A surface that sets hydrocarbon beside charge poses a double problem: a binder must cover the nonpolar side chains without stranding the polar groups away from water. The bacterial hydrogenase maturation factor HypA offered such a surface where a helix lay alongside β-strands, and the binder in this case was a nanobody. All structures and binding outcomes described here were computational estimates, and none was measured.

Target sequence: MHETSIVNSIMRTLEQEFEREKLNKMKAIHLKVGVLSNIEPRLLHNAYSAYHLSNPGYHHVELHIESTPLKIQCEVCNHITDVQNYRFICENCDRPSKNVIQGEEMLIHKVEFED

Starting nanobody: EVQLVESGGGLVQPGGSLRLSCAASGRTISNYALAWYRQAPGKGRELVAGITSSGRTEYADSVKGRFTISRDNAKNTLYLQMNSLRPEDTAVYYCVASLLSLDLNGRLSFGDDSYWGQGTLVTVSS

A model of the two together, with the target as the first chain:
């Protein structure tokens, strides 16, 4: 399952970044998920819940997901447009733009730790 | 709010050295991932070096072995030691900070919601 693989990747990344003592103090994980990432937050939450069954040491660690909207920046006028209905057109000059500046990300944005 | 101010740029001959500093204010940077980006005239911004809150470093291939990123959390300051400078290192260098900005491969990735400094110009010329 795509979401199961993503959860495993998130946790493996955190385990590579932090020592066990720090990981034992984790309280919450905050993700940013772009609308173009094709990741549905509800399905990712379900995969995370399933991850706890095999990894009970993390059962108290909350998962928070922020969906990020699509934005383009026009190459001609530099205007930033909030993209609606996948219309990649600058609202200022009406030219199409392929310069997506937000909405493609899948990031581990923040991790909260106990004191 | 994190505010970042770069300093240490200037004119240097090829083969020379410079040390860039980035002073942070508003919040302590101990929990932030930090990086240096550069932008040469007519080119996009590129990651030069980054350092995570845990101290892990990343470097662009073009600067490996010549540049060293470091942080001093007590002074709330990020550094870039640049040695063996080349004309192609000429660029405006930017300091950037964000809370833990990692992709799924563990690589640093900074977006428009990161805090960016105003930049300092480095010119490497004969």

Residues were numbered sequentially along each chain, not by an antibody convention. In the starting model, T52, S54 and R56 of the binder's CDR2 loop gathered around target E17. From CDR3, L99, L100, L102 and L104 lay across the helix and strands, while D113 formed a salt bridge with target K32. Each variant was made from, and compared with, the best design up to that point, called the parent sequence.

In the variant with G to Y at position 106, the binder's predicted hold on the target was much weaker. This CDR3 glycine had only grazed target T13, and the variant could not be placed reliably. The loop may have needed glycine's small size or backbone freedom.

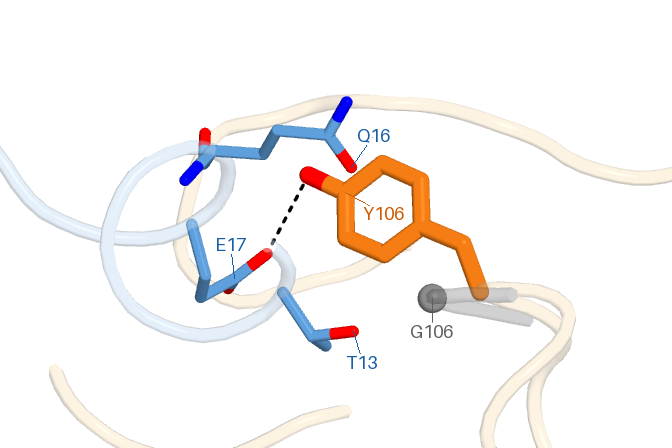
G to Y at position 106, with the old residue in gray, the new one in orange and target T13, Q16 and E17 in blue. The close-ups each come from a single predicted structure, whose polar contacts are dashed; a bond that most other predictions lack is treated as absent in the text.

Relative to the parent sequence, L to P at position 99, D to F at 103, L to Q at 108 and D to G at 112 greatly weakened the predicted association. Of these CDR3 residues, only L99 had made substantial contact, against target K110. No dependable complex emerged to show which mutation mattered.

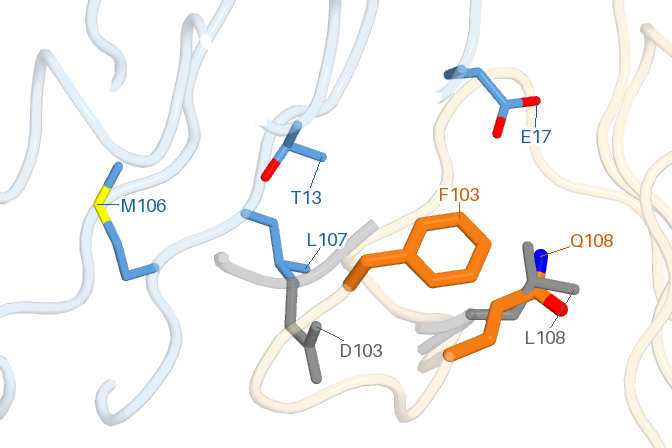
D to F at position 103 and L to Q at 108, overlaid on the parent's pose near target T13, E17, M106 and L107.

With S to A at position 109 and D to N at 112, the modelled association seemed to improve, and this variant became the parent sequence. Both CDR3 residues stayed peripheral, A109 near target L107 and N112 near target I101 and Q102. Elsewhere, binder L100 and S101 gained backbone hydrogen bonds to target H109 and I108, respectively, suggesting a loop better seated along the strand.

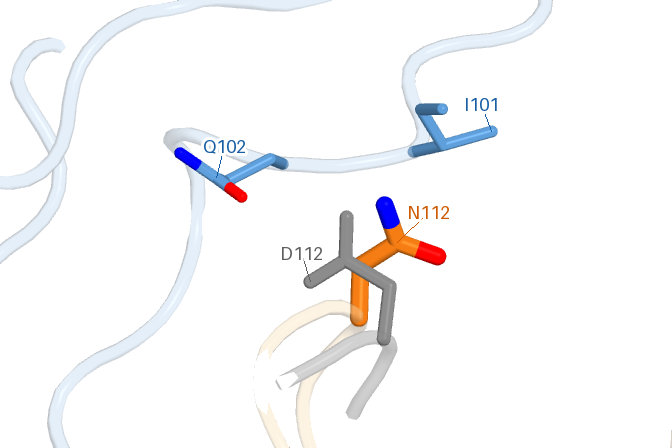
D to N at position 112, beside target I101 and Q102.

In the variant with R to K at position 56, D to R at 103, L to A at 104 and A to D at 109, the computed hold was far weaker, with no credible binding geometry. Binder R56 had paired with target E17, and binder L104 had covered target I6, I10 and M106. Alanine would cover that patch poorly, although its effect was not isolated.

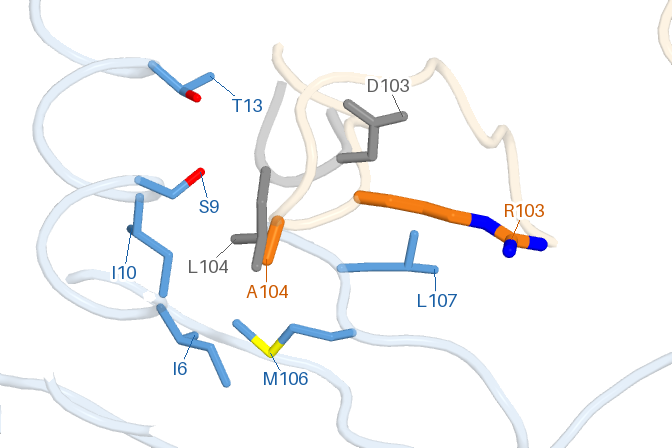
L to A at position 104 and D to R at 103, with target I6, I10, T13, M106 and L107.

Against the parent sequence, L to W at position 102 sharply weakened the predicted association. The leucine had rested on target E17 while its backbone hydrogen-bonded to target I108. The variant had no trustworthy placement, perhaps because an indole was too bulky between helix and strand.

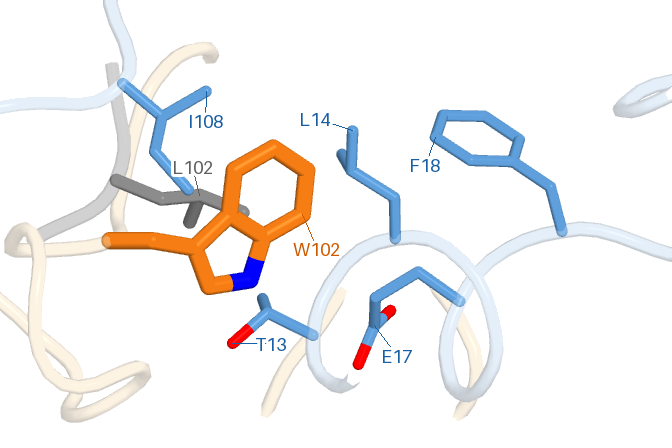
L to W at position 102, among target T13, L14, E17, F18 and I108.

With N to F at position 105, the modelled association seemed to deteriorate. Either side chain merely brushed target T13, so the ring added little contact, while the backbone bonds from binder L100 to target H109 and from binder S101 to target I108 disappeared.

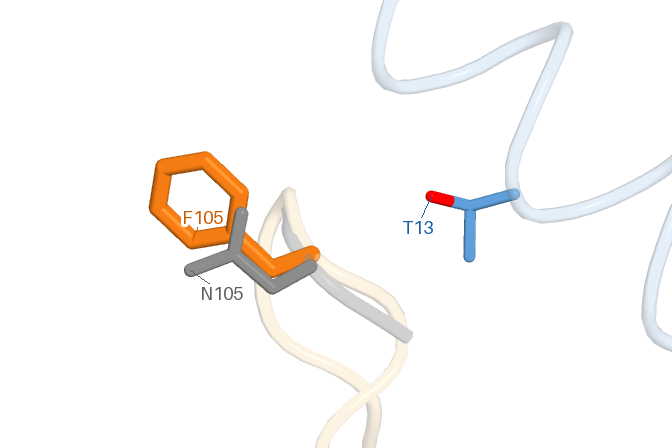
N to F at position 105, near target T13.

In the variant with L to Y at position 99, the predicted hold was stronger, and the mutation was kept. Leucine had leaned on target K110 alone, whereas tyrosine also reached target H109. A broad ring with a polar tip plausibly suited these two polar neighbours.

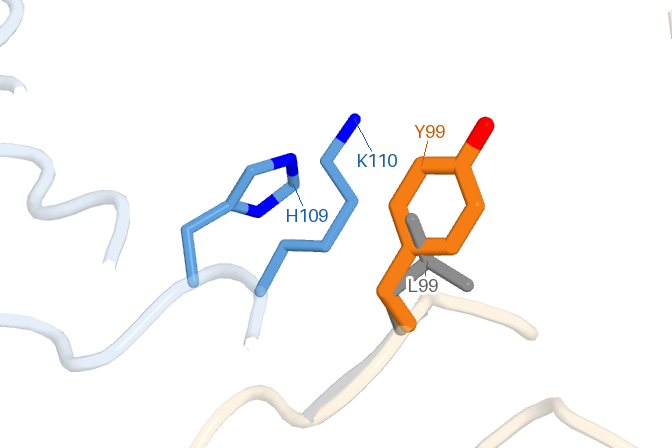
L to Y at position 99, beside target H109 and K110.

Relative to the new parent sequence, L to H at position 102 greatly weakened the computed association. Histidine kept the backbone bond to target I108 and added a hydrogen bond to target E17. However, binder T52 and S54 lost their bonds to that glutamate, and binder Y99 left target K110. The new polar contact may have displaced more than it supplied.

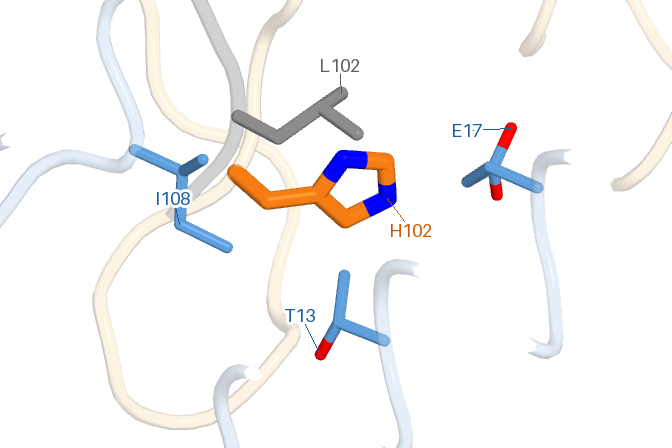
L to H at position 102, with target T13, E17 and I108.

With S to G at position 54, E to D at 58, S to G at 101 and L to V at 104, the predicted association seemed to improve, and all four mutations were carried forward. Valine still covered target I6, I10 and M106, while its backbone exchanged a hydrogen bond to target T13 for bonds to target S9 and M106. Binder N112 also gained a bond to target Q102. Against this, binder positions 52 and 54 released target E17, positions 100 and 101 lost their backbone bonds to the strand, and position 58 remained out of contact. The shorter valine may have let the loop settle closer, but no single mutation could be credited.

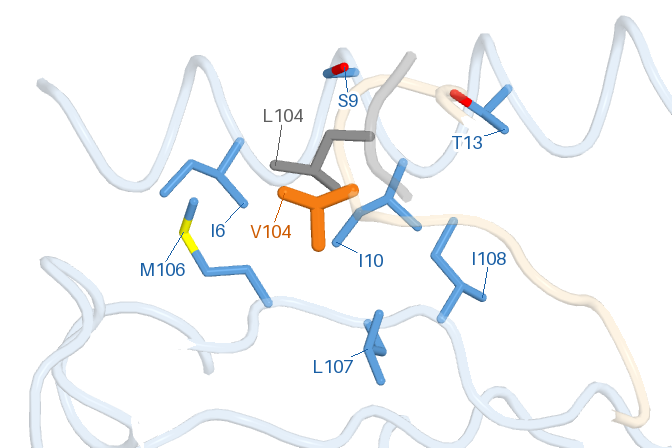
L to V at position 104, among target I6, S9, I10, T13 and M106.

In the variant with A to W at position 109, the expected hold was weaker. Tryptophan settled against target L107, and CDR2 gained hydrogen bonds to target E17. Yet binder N112 lost its bond to target Q102, and binder D113 its salt bridge to target K32, as though the added bulk had dislodged the end of CDR3.

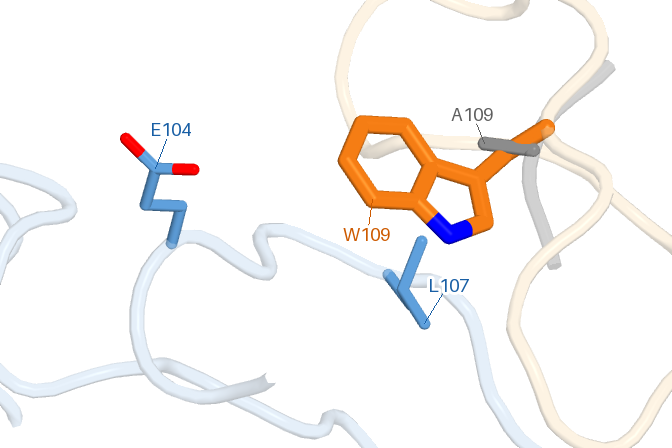
A to W at position 109, near target E104 and L107.

Compared with the parent sequence, R to H at position 56 and L to F at 102 severely weakened the predicted association. Phenylalanine kept leucine's contacts and added target T13, but histidine abandoned the salt bridge to target E17. Either the lost charge pair or a ring at position 102 could have been responsible.

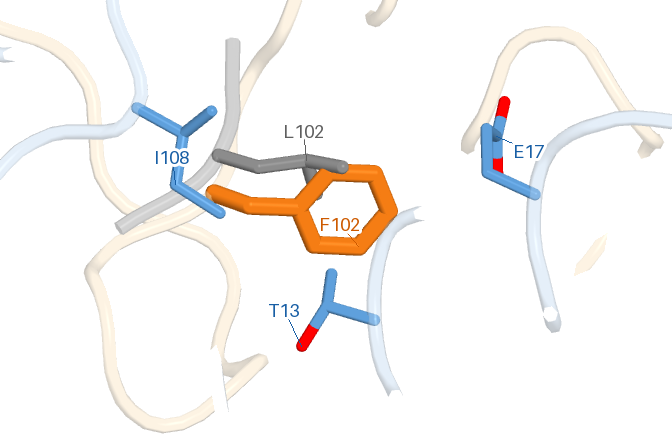
L to F at position 102, with target T13, E17 and I108.

With R to A at position 56, Y to F at 99, D to S at 103 and N to L at 112, the modelled association seemed to deteriorate greatly. The binder shifted, losing its salt bridge to target E17 and its packing against target H109 and K110. Its new L112 lay against target K71, I101 and Q102 but could not supply asparagine's hydrogen bond. These losses could not be weighed separately.

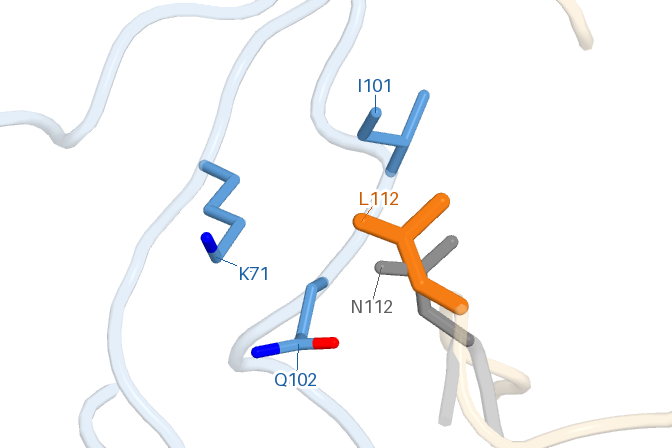
N to L at position 112, beside target K71, I101 and Q102.

In the variant with Y to D at position 99, the predicted hold was weaker. Although target K110 offered an opposite charge, the short aspartate made no lasting contact, and binder N112 lost its bond to target Q102. Reach and surface area apparently mattered more here than charge.

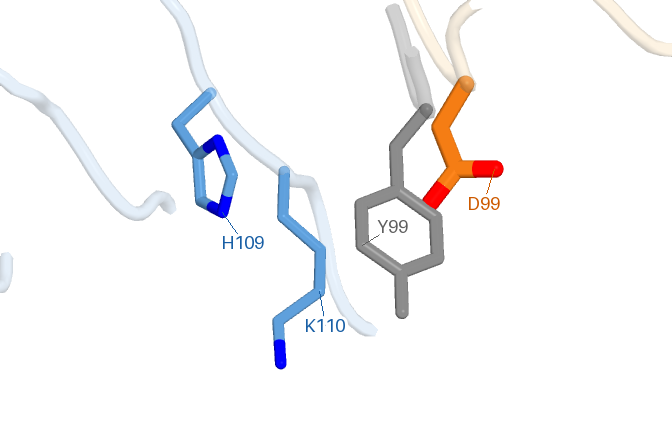
Y to D at position 99, near target H109 and K110.

Relative to the parent sequence, Y to H at position 99 and N to Y at 105 weakened the computed association. Histidine only skimmed target H109 and no longer engaged target K110. The new tyrosine found target M106, which apparently did not compensate.

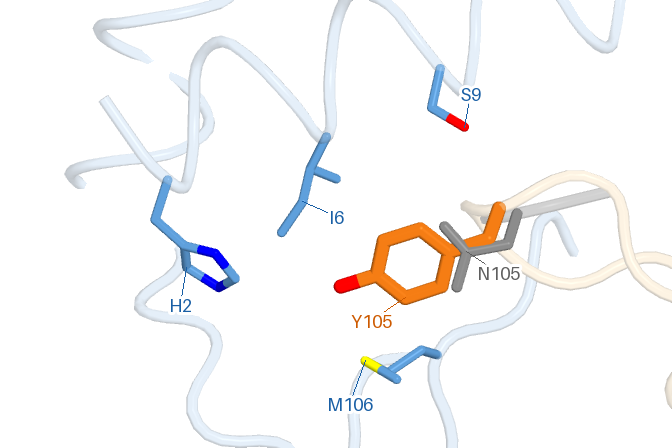
N to Y at position 105, with target H2, I6, S9 and M106.

With Y to L at position 99 and V to P at 104, the predicted association seemed to decline. Leucine gave up target H109, reversing an earlier gain. Proline, which lacks an amide hydrogen, lost the backbone bond to target M106, along with contacts to target I6 and S9, though it gained a bond to target T13.

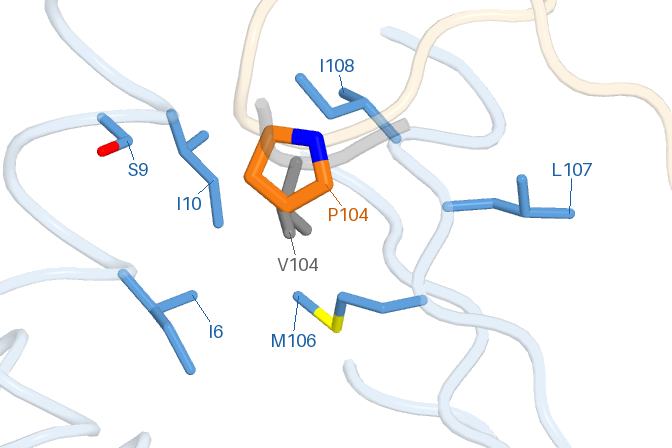
V to P at position 104, among target I6, S9, I10 and M106.

In the variant with Y to T at position 99, L to I at 100, D to E at 103 and G to A at 106, the modelled hold was far weaker. In the parent sequence, Y99 had covered target H109 and K110, and L100 target F18 and I108, while the other two made only glancing contact. Without a reliable complex, the cause remained unresolved.

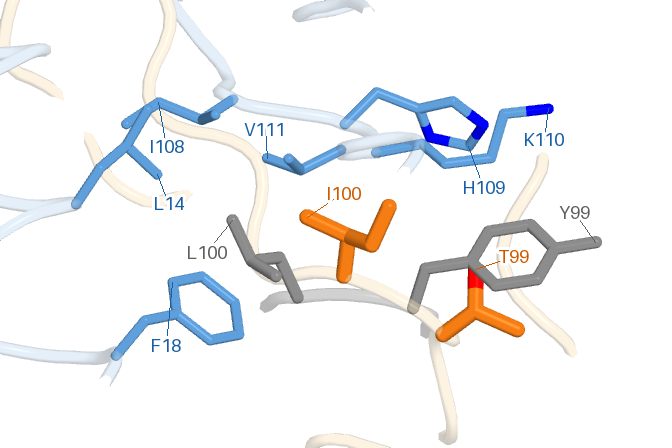
L to I at position 100 and Y to T at 99, overlaid on the parent's pose near target F18, I108, H109 and K110.

The best design overall combined G54, D58, Y99, G101, V104, A109 and N112. Its interface was confidently modelled, and it was predicted to bind far better than the starting nanobody.

Final sequence: EVQLVESGGGLVQPGGSLRLSCAASGRTISNYALAWYRQAPGKGRELVAGITSGGRTDYADSVKGRFTISRDNAKNTLYLQMNSLRPEDTAVYYCVASYLGLDVNGRLAFGNDSYWGQGTLVTVSS

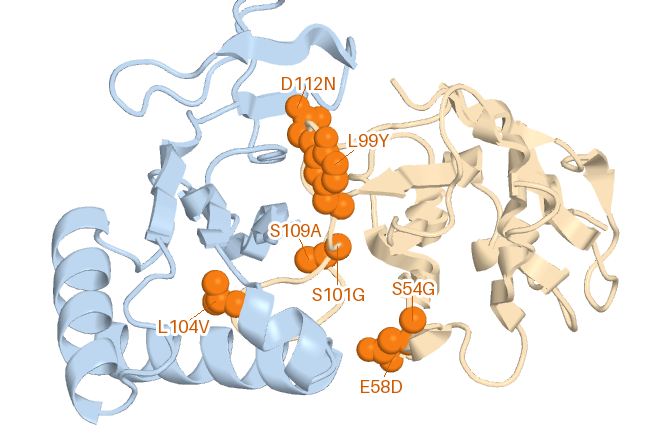
The final complex, with the target in pale blue, the binder in pale orange and side chains that differ from the start as orange spheres.

The predictions favored a CDR3 that combined modest aliphatic side chains with backbone pairing: L100 against target F18 and I108, L102 bonded to the backbone of target I108, and V104 over target I6, I10 and M106 with its amide free to bond. Around this core, they favored a tyrosine at position 99 spanning target H109 and K110, an arginine at 56 for target E17, an amide at 112 for target Q102 and a carboxylate at 113 for target K32. They disfavored rings at binder positions 102, 105, 106 and 109 and smaller residues at 99, although some of that evidence came from combined mutations. Added bulk that made a local contact while disturbing established ones was generally predicted to be a poor exchange.